The target was a bacterial exonuclease domain-containing protein.

Target sequence: MRQIVLDTETTGLEADQGHRIIEIGCLELKDRRQTGHNFWHYLNPDREIDAGAIAVHGLTNEFLADKPRFSMLAKELWDYLAGA

Starting nanobody, numbered sequentially: QVQLVESGGGPVEAGGSLRLSCAASGRTDDIYVMAWFRQAPGKEREFLSVLNLRTDTTSIADSVKGRFTMSRDPAKITVYLQMNGLKPEDTAVYYCAASPFSLRRLRGREGFYRDWGQGTQVTVSS

Folding the sequences together gives this model.
């Protein structure tokens, strides 16, 4: 059975503030064992990151400026999740 | 890309202490977190501790909380695992690991880590 363990980091914590994903990671498991076929990306959120969020994760707009935007990776993420 | 070298393992009596070191070299500028794992014979690799190099925050697995402490050298990419009150069940190969990613909920999983050391043996006798 294929399982995906997923985590993200974002620009902030407050609901309804238009926060975006700045980091996404997926670990693939088959029969509860890691396969090594994973999905890891930093993302440019194209907006300011809240100071409180930076204090928690340490990721800055300067670090993320040269990373792809989510729209550039969305198809690859969907394909990865579908098992393609 | 990054080389990790563990040291400080060896035999120790129950109740004793050891301090493990892990020195990183190579392309160390993209390391975000460093972690300690261990593997006892016949068991799966167990997460012990992680340190975020950007914020200097640590997390310790419940199984060793109060006995093990993770720290770093502020001058170089070296992390330590201070192990106190050692028990025979702590006998294992101890591994250092590093990751360029920050994802907090995945840090307990071995697949999160890109770089691994060769391990250092800790043997606790009664």
């Amino acid at each position: 059975m294929r399982q995906i363990v997923l985590d993200t980091e974002t620009t902030g914590l407050e609901a309804d503030q238009g926060h975006r994903i700045i980091e996404i990671g997926c670990l693939e498991l088959k029969d509860r064992r890691q396969t090594g076929h994973n999905f890891w990306h930093y993302l440019n959120p194209d907006r300011e990151i809240d100071a409180g969020a930076i204090a928690v994760h340490g990721l800055t707009n300067e670090f993320l400026a040269d990373k792809p935007r989510f729209s550039m990776l969305a198809k690859e993420l969907w394909d990865y999740l579908a098992g393609a | 890309q990054v080389q990790l070298v563990e040291s400080g393992g060896g035999p120790v009596e129950a109740g004793g202490s050891l301090r493990l070191s892990c020195a990183a070299s190579g392309r160390t500028d993209d390391i975000y977190v460093m972690a300690w794992f261990r593997q006892a014979p016949g068991k799966e690799r167990e997460f012990l501790s992680v340190l975020n190099l950007r914020t200097d925050t640590t997390s310790i697995a419940d199984s060793v909380k109060g006995r093990f402490t993770m720290s770093r050298d502020p001058a170089k990419i070296t992390v330590y695992l201070q192990m106190n009150g050692l028990k025979p069940e702590d006998t294992a190969v101890y591994y250092c690991a590093a990751s360029p990613f920050s994802l907090r909920r995945l840090r307990g999983r071995e697949g999160f880590y890109r770089d691994w050391g060769q391990g250092t043996q800790v043997t606790v006798s009664s």

All structures and binding effects were computed predictions, with nothing measured experimentally.

## Step 1

After L106->A in CDR3, the binder was predicted to bind about as before. Leucine had packed against target V5, D7, G25 and W40. Alanine kept only the W40 packing but added a backbone hydrogen bond to D7, perhaps compensating. The parent sequence was retained.

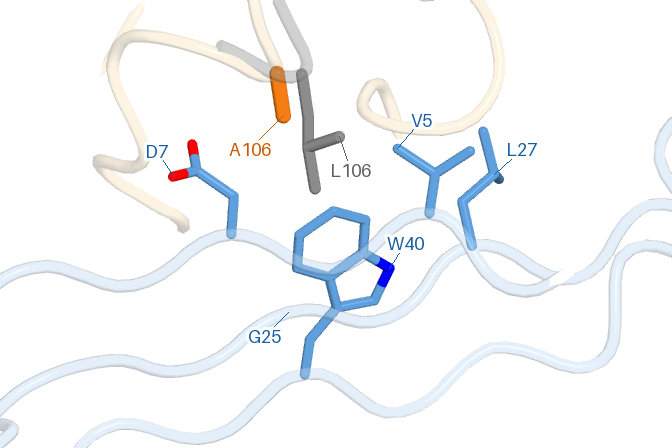
L106->A near target V5, D7 and W40, with the old side chain gray, the new orange and target residues blue. Dashes in these pictures mark polar contacts in a single prediction; only those that persist from model to model count as bonds in the text.

## Step 2

There was reason to expect that P100->T/S102->T/L103->Y in CDR3 made binding far weaker, and it was dropped. Binder P100 and S102 had hydrogen-bonded to target Y42, S102 also to E23, and L103 had nestled against D7, T8, E23, G25 and W40. No reliable complex emerged. Tyrosine may have been too bulky, but no substitution was isolated here.

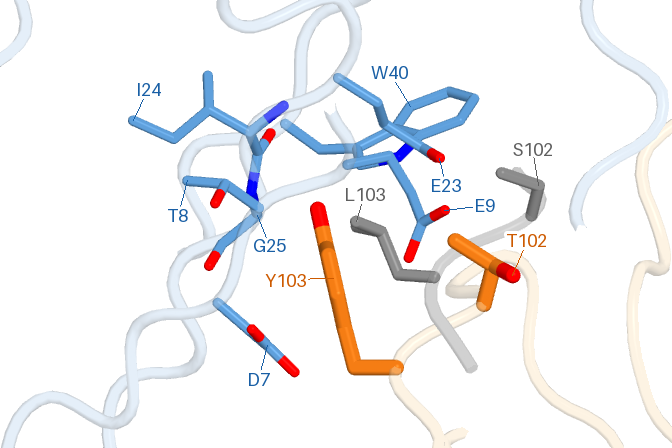
S102->T/L103->Y near target D7, E23 and W40.

## Step 3

Taken on its own, R104->M in CDR3 appeared binding-neutral in the model and was not kept. Methionine preserved packing on target V56 but lost the salt bridge to E9 and backbone hydrogen bond to D7, suggesting that the charge was dispensable.

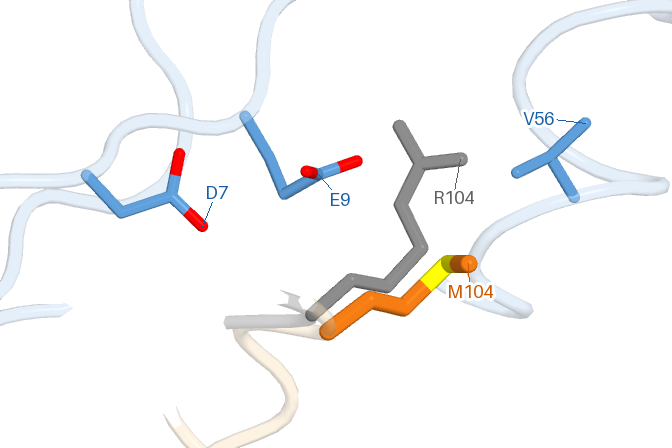
R104->M near target D7, E9 and V56.

## Step 4

After E110->G in CDR3, predicted binding was little changed, and the parent sequence stayed. Both residues only grazed target Q34, so there was probably little to lose.

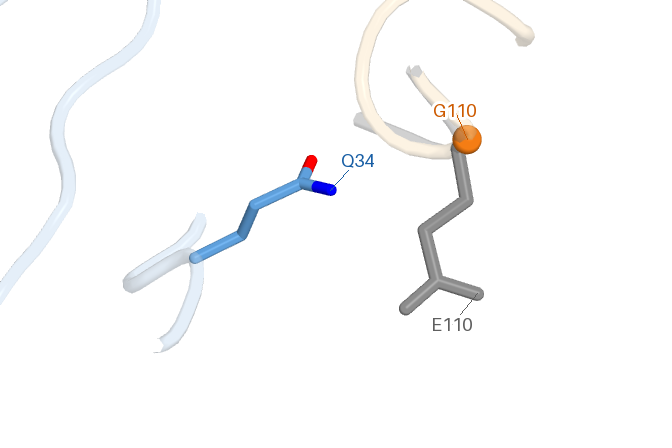
E110->G beside target Q34.

## Step 5

There was reason to expect that S102->T in CDR3 strengthened binding. Threonine kept serine's side-chain and backbone hydrogen bonds to target E23, lost the bond to Y42 and added packing on L59. Binder L103 gained a backbone bond to E23. The extra methyl plausibly supplied hydrophobic contact while preserving the hydroxyl. This became the parent sequence, and pointed to the other two substitutions as the trouble in step 2.

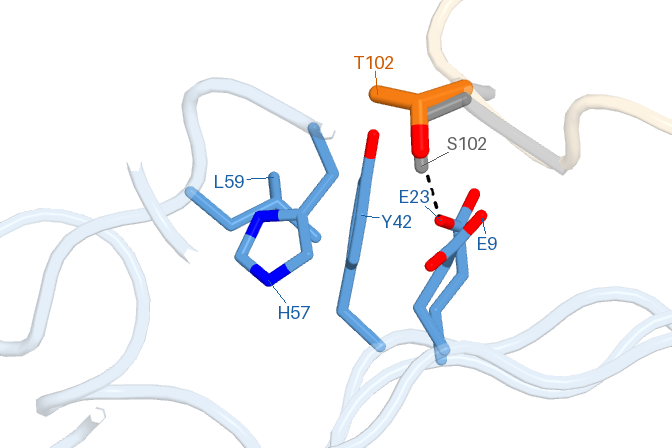
S102->T near target E23, Y42 and L59.

## Step 6

Taken alone, R105->Y in CDR3 appeared to strongly disfavor predicted binding and was discarded. Arginine had packed against target D7 and hydrogen-bonded to it through the backbone. The variant could not be placed confidently, leaving no contacts to explain the loss.

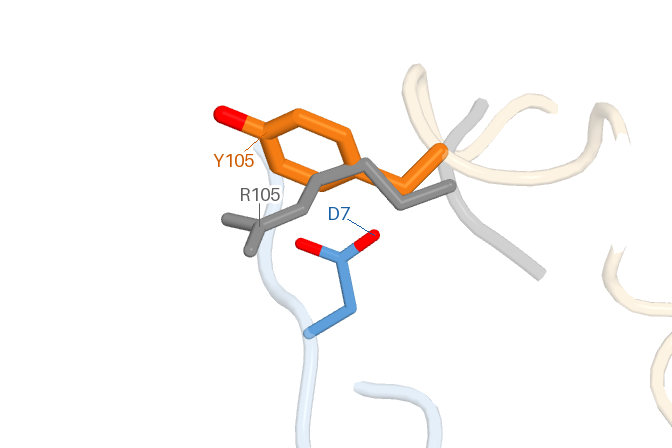
R105->Y beside target D7.

## Step 7

After Y32->R/F101->G, the binder was predicted to bind far more tightly, and this became the parent sequence. In CDR1, arginine kept tyrosine's hydrogen bond to the target G58 backbone and its packing on F63, but lost L59. In CDR3, glycine gave up phenylalanine's packing on target E23, W40, H41 and Y42, while binder P100 settled against W40 and L103 and L106 left it. Removing the ring may have let the loop reseat, though neither substitution was tested alone.

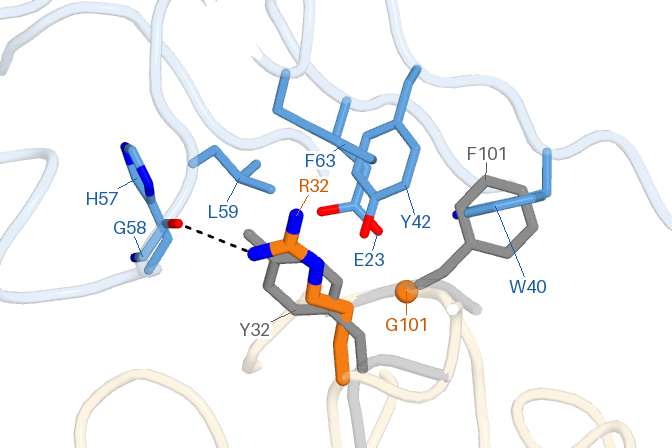
Y32->R/F101->G near target W40, Y42, G58 and F63.

## Step 8

There was reason to expect that R32->F/G101->R weakened binding, and it was dropped. F32 in CDR1 packed on target L59 and F63 but could not hydrogen-bond to G58. R101 in CDR3 reached target W40, which glycine had only brushed. The missing bond or the restored bulk could have been responsible.

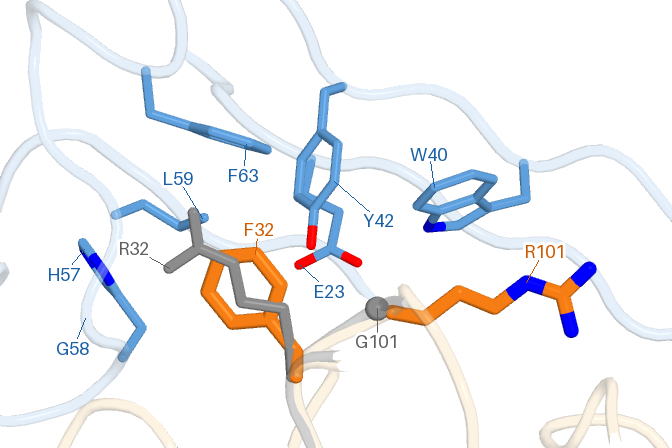
R32->F/G101->R near target W40, G58, L59 and F63.

## Step 9

Taken together, T102->A/L103->F in CDR3 appeared to strongly disfavor predicted binding and was rejected. No dependable binding mode was found. Alanine removed the hydroxyl that had bonded to target E23, while phenylalanine may have crowded leucine's site against D7, T8, E23 and G25.

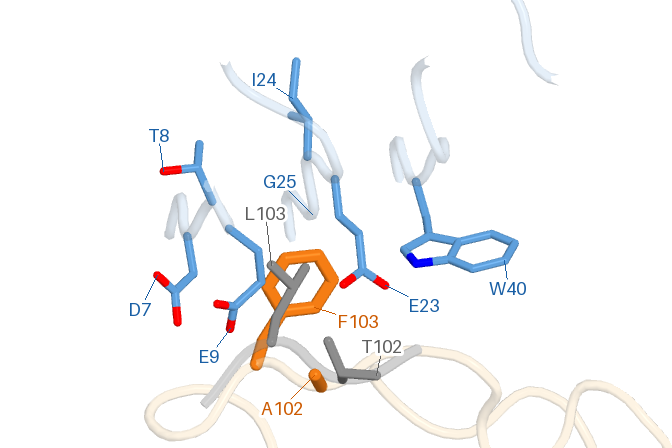
T102->A/L103->F near target D7, T8, E23 and G25.

## Step 10

After D29->S/R105->Y/R109->Y, predicted binding was about the same, and the parent sequence stayed. CDR1 position 29 made no lasting contact either way. In CDR3, Y105 kept arginine's contacts with target D7 and added V5, while Y109 kept V5 and L27 and added Q34. Unlike in step 6, Y105 was tolerated, so its effect apparently depended on the surrounding sequence.

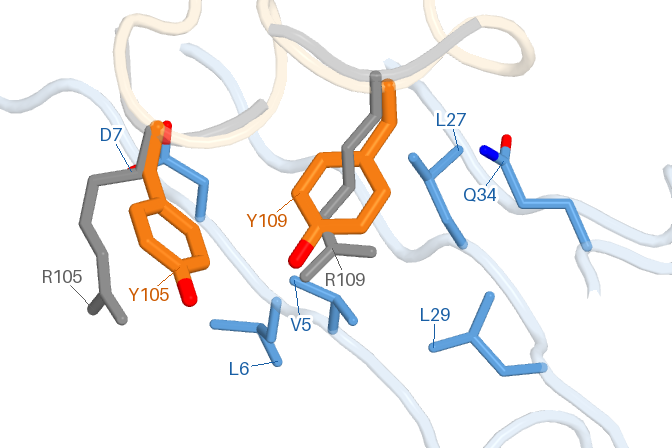
R105->Y/R109->Y near target V5, D7, L27 and Q34.

## Step 11

There was reason to expect that N52->Q/T102->N/R105->K weakened binding, and it was not kept. Q52 in CDR2 preserved a hydrogen bond to the target H57 backbone, and K105 in CDR3 preserved the D7 contacts. N102 gained contacts with target Y42 and H57 but lost the side-chain bond to E23, a plausible though unisolated cause.

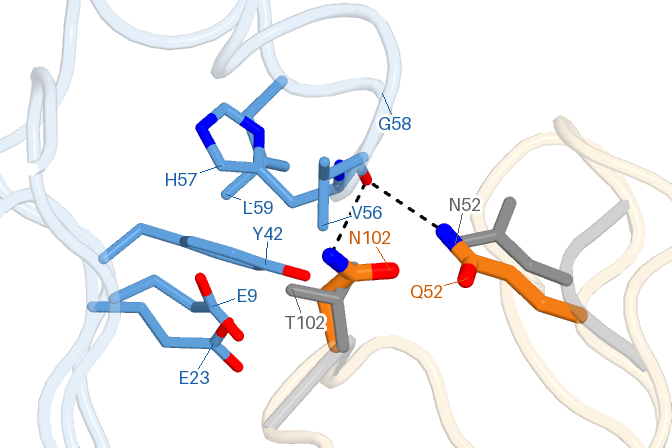
N52->Q/T102->N near target E23, Y42 and H57.

## Step 12

Taken together, R54->Y/R105->Y/G108->Q appeared to favor predicted binding and became the parent sequence. CDR2 position 54 still only skimmed target G58, and CDR3 position 108 still lacked stable contacts. Y105 kept the D7 contacts and added hydrophobic packing on target V5. Binder R32 reached target L59, and L103 and L106 gained backbone bonds to E23 and D7, respectively. Given steps 6 and 10, Y105 alone could not be credited.

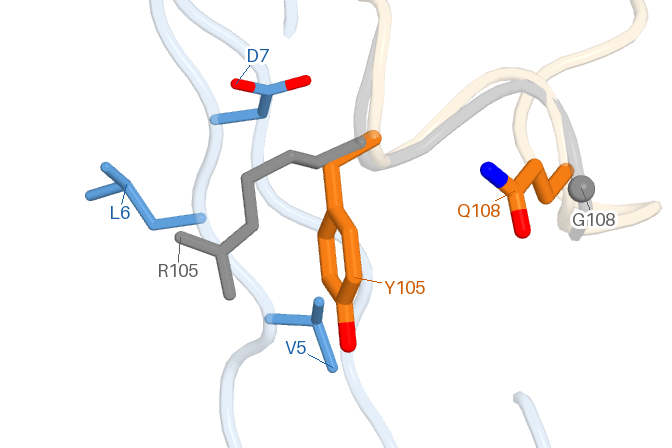
R105->Y/G108->Q with target V5, L6 and D7.

## Step 13

After T102->F/F112->R in CDR3, the binder was predicted to bind far more loosely, with no trustworthy placement, and the pair was dropped. Binder F112 had been only lightly engaged with target E23 and L27, so replacing the E23-bonding threonine with a large ring seemed the likelier cause.

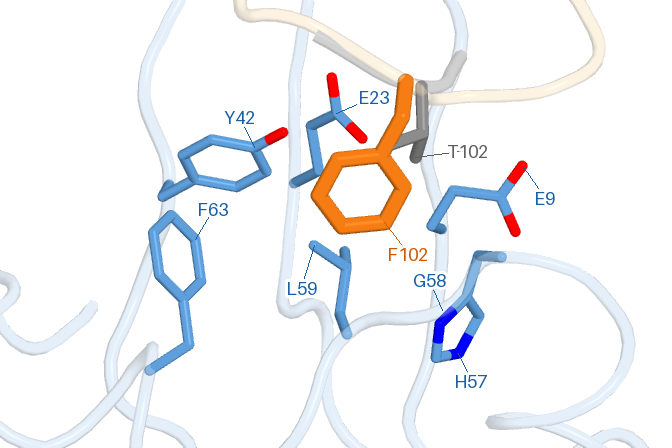
T102->F laid onto the earlier design's pose, near target E23, Y42 and L59.

## Step 14

There was reason to expect that G111->N in CDR3 weakened binding, and it was rejected. Glycine's backbone had hydrogen-bonded to target Q34 and N38. Asparagine packed on L27 and Q34 and bonded to Q34, but both backbone bonds disappeared. Glycine probably allowed a closer backbone approach.

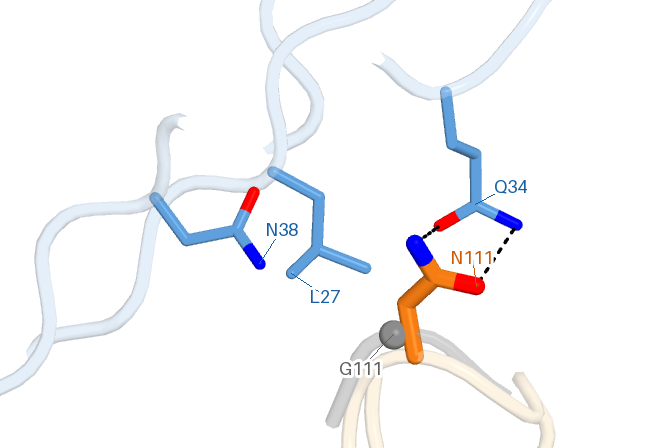
G111->N near target L27, Q34 and N38.

## Step 15

Taken together, N52->V/G101->P/R104->N appeared to strongly disfavor predicted binding and was discarded. The complex could not be modelled reliably. Valine in CDR2 lacked asparagine's means of bonding to target H57. In CDR3, proline may have constrained the loop, and N104 may have been too short to reach target E9 and V56.

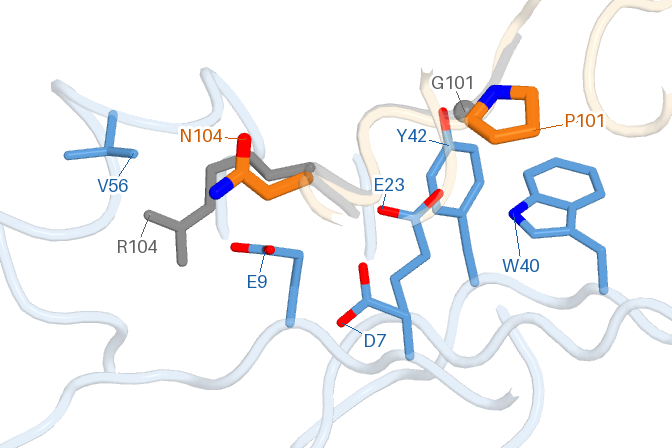
G101->P/R104->N near target E9, W40 and V56.

## Step 16

After T102->L in CDR3, the binder was predicted to bind far more loosely, and the parent sequence stayed. Leucine packed on target H57 and L59 and kept the backbone bond to E23, but lost the side-chain bond, while binder R32 lost L59. This single substitution suggested that hydrophobic bulk could not replace a small hydroxyl-bearing side chain.

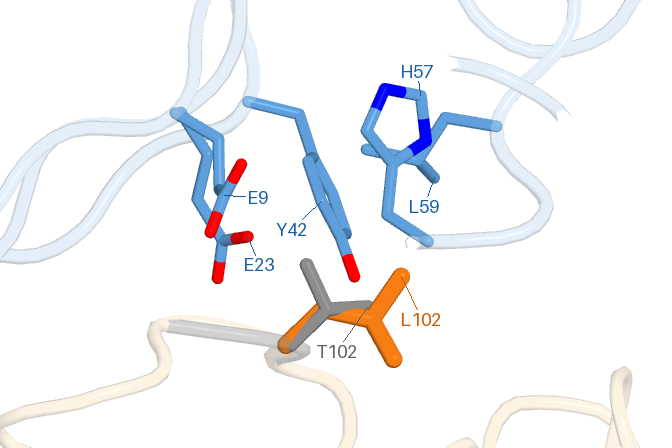
T102->L near target E23, H57 and L59.

## Step 17

There was reason to expect that T55->F/R104->Y/R109->W made binding far weaker, and it was dropped. F55 in CDR2 turned glancing contacts into packing on target V56, H57 and G58, and W109 in CDR3 added L29 and Q34. However, Y104 lost target E9 and V56, and binder N52 and L106 lost their bonds to H57 and D7, respectively. The rings may have displaced the loops.

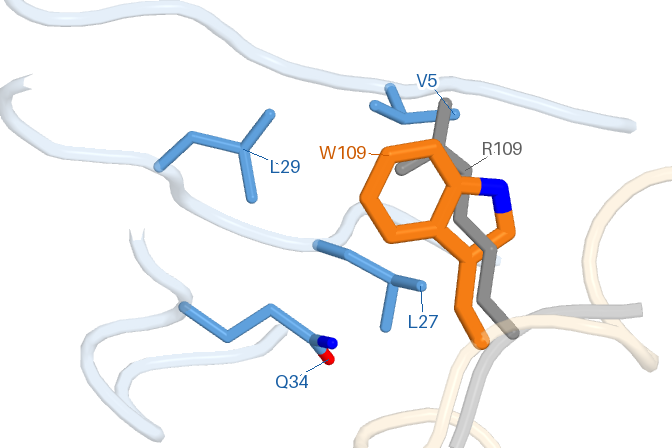
R109->W near target V5, L27, L29 and Q34.

## Final design

The best design came from step 12. It carried Y32->R/R54->Y/F101->G/S102->T/R105->Y/G108->Q, had a confidently modelled interface and was predicted to bind far better than the start.

Final sequence: QVQLVESGGGPVEAGGSLRLSCAASGRTDDIRVMAWFRQAPGKEREFLSVLNLYTDTTSIADSVKGRFTMSRDPAKITVYLQMNGLKPEDTAVYYCAASPGTLRYLRQREGFYRDWGQGTQVTVSS

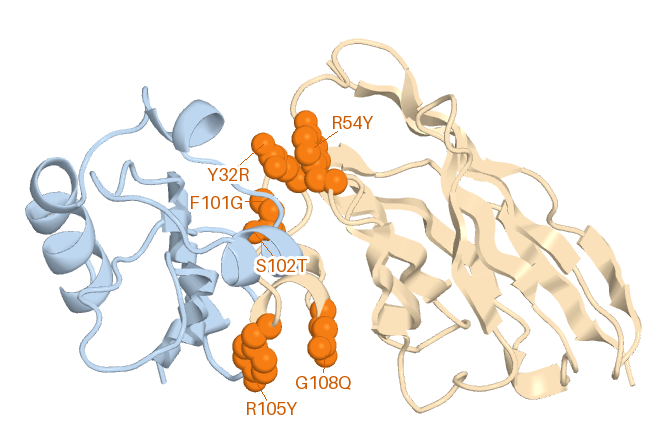
The final complex, with target pale blue, binder pale orange and side chains differing from the start as orange spheres.

The predictions favored a CDR3 anchored on target E23 and D7. Binder position 102 wanted a small hydroxyl-bearing residue, preferably threonine, to bond to E23 and pack on L59. Binder 103 was best left as leucine, and the backbone of 104 to 106 bonded to target D7. A long, flexible side chain at 104 reached target V56 and did not need a charge.

Around this core, binder R32 and N52 bonded to the target backbone at G58 and H57, P100 rested on W40, and Y105, L106 and R109 covered V5. Glycine was favored at binder 111 and, alongside R32, at 101. The predictions argued against losing the hydroxyl at 102 or enlarging 111 and, from combined substitutions only, against aromatics at 103 or bulk at 101. Added packing did not make up for lost anchoring hydrogen bonds.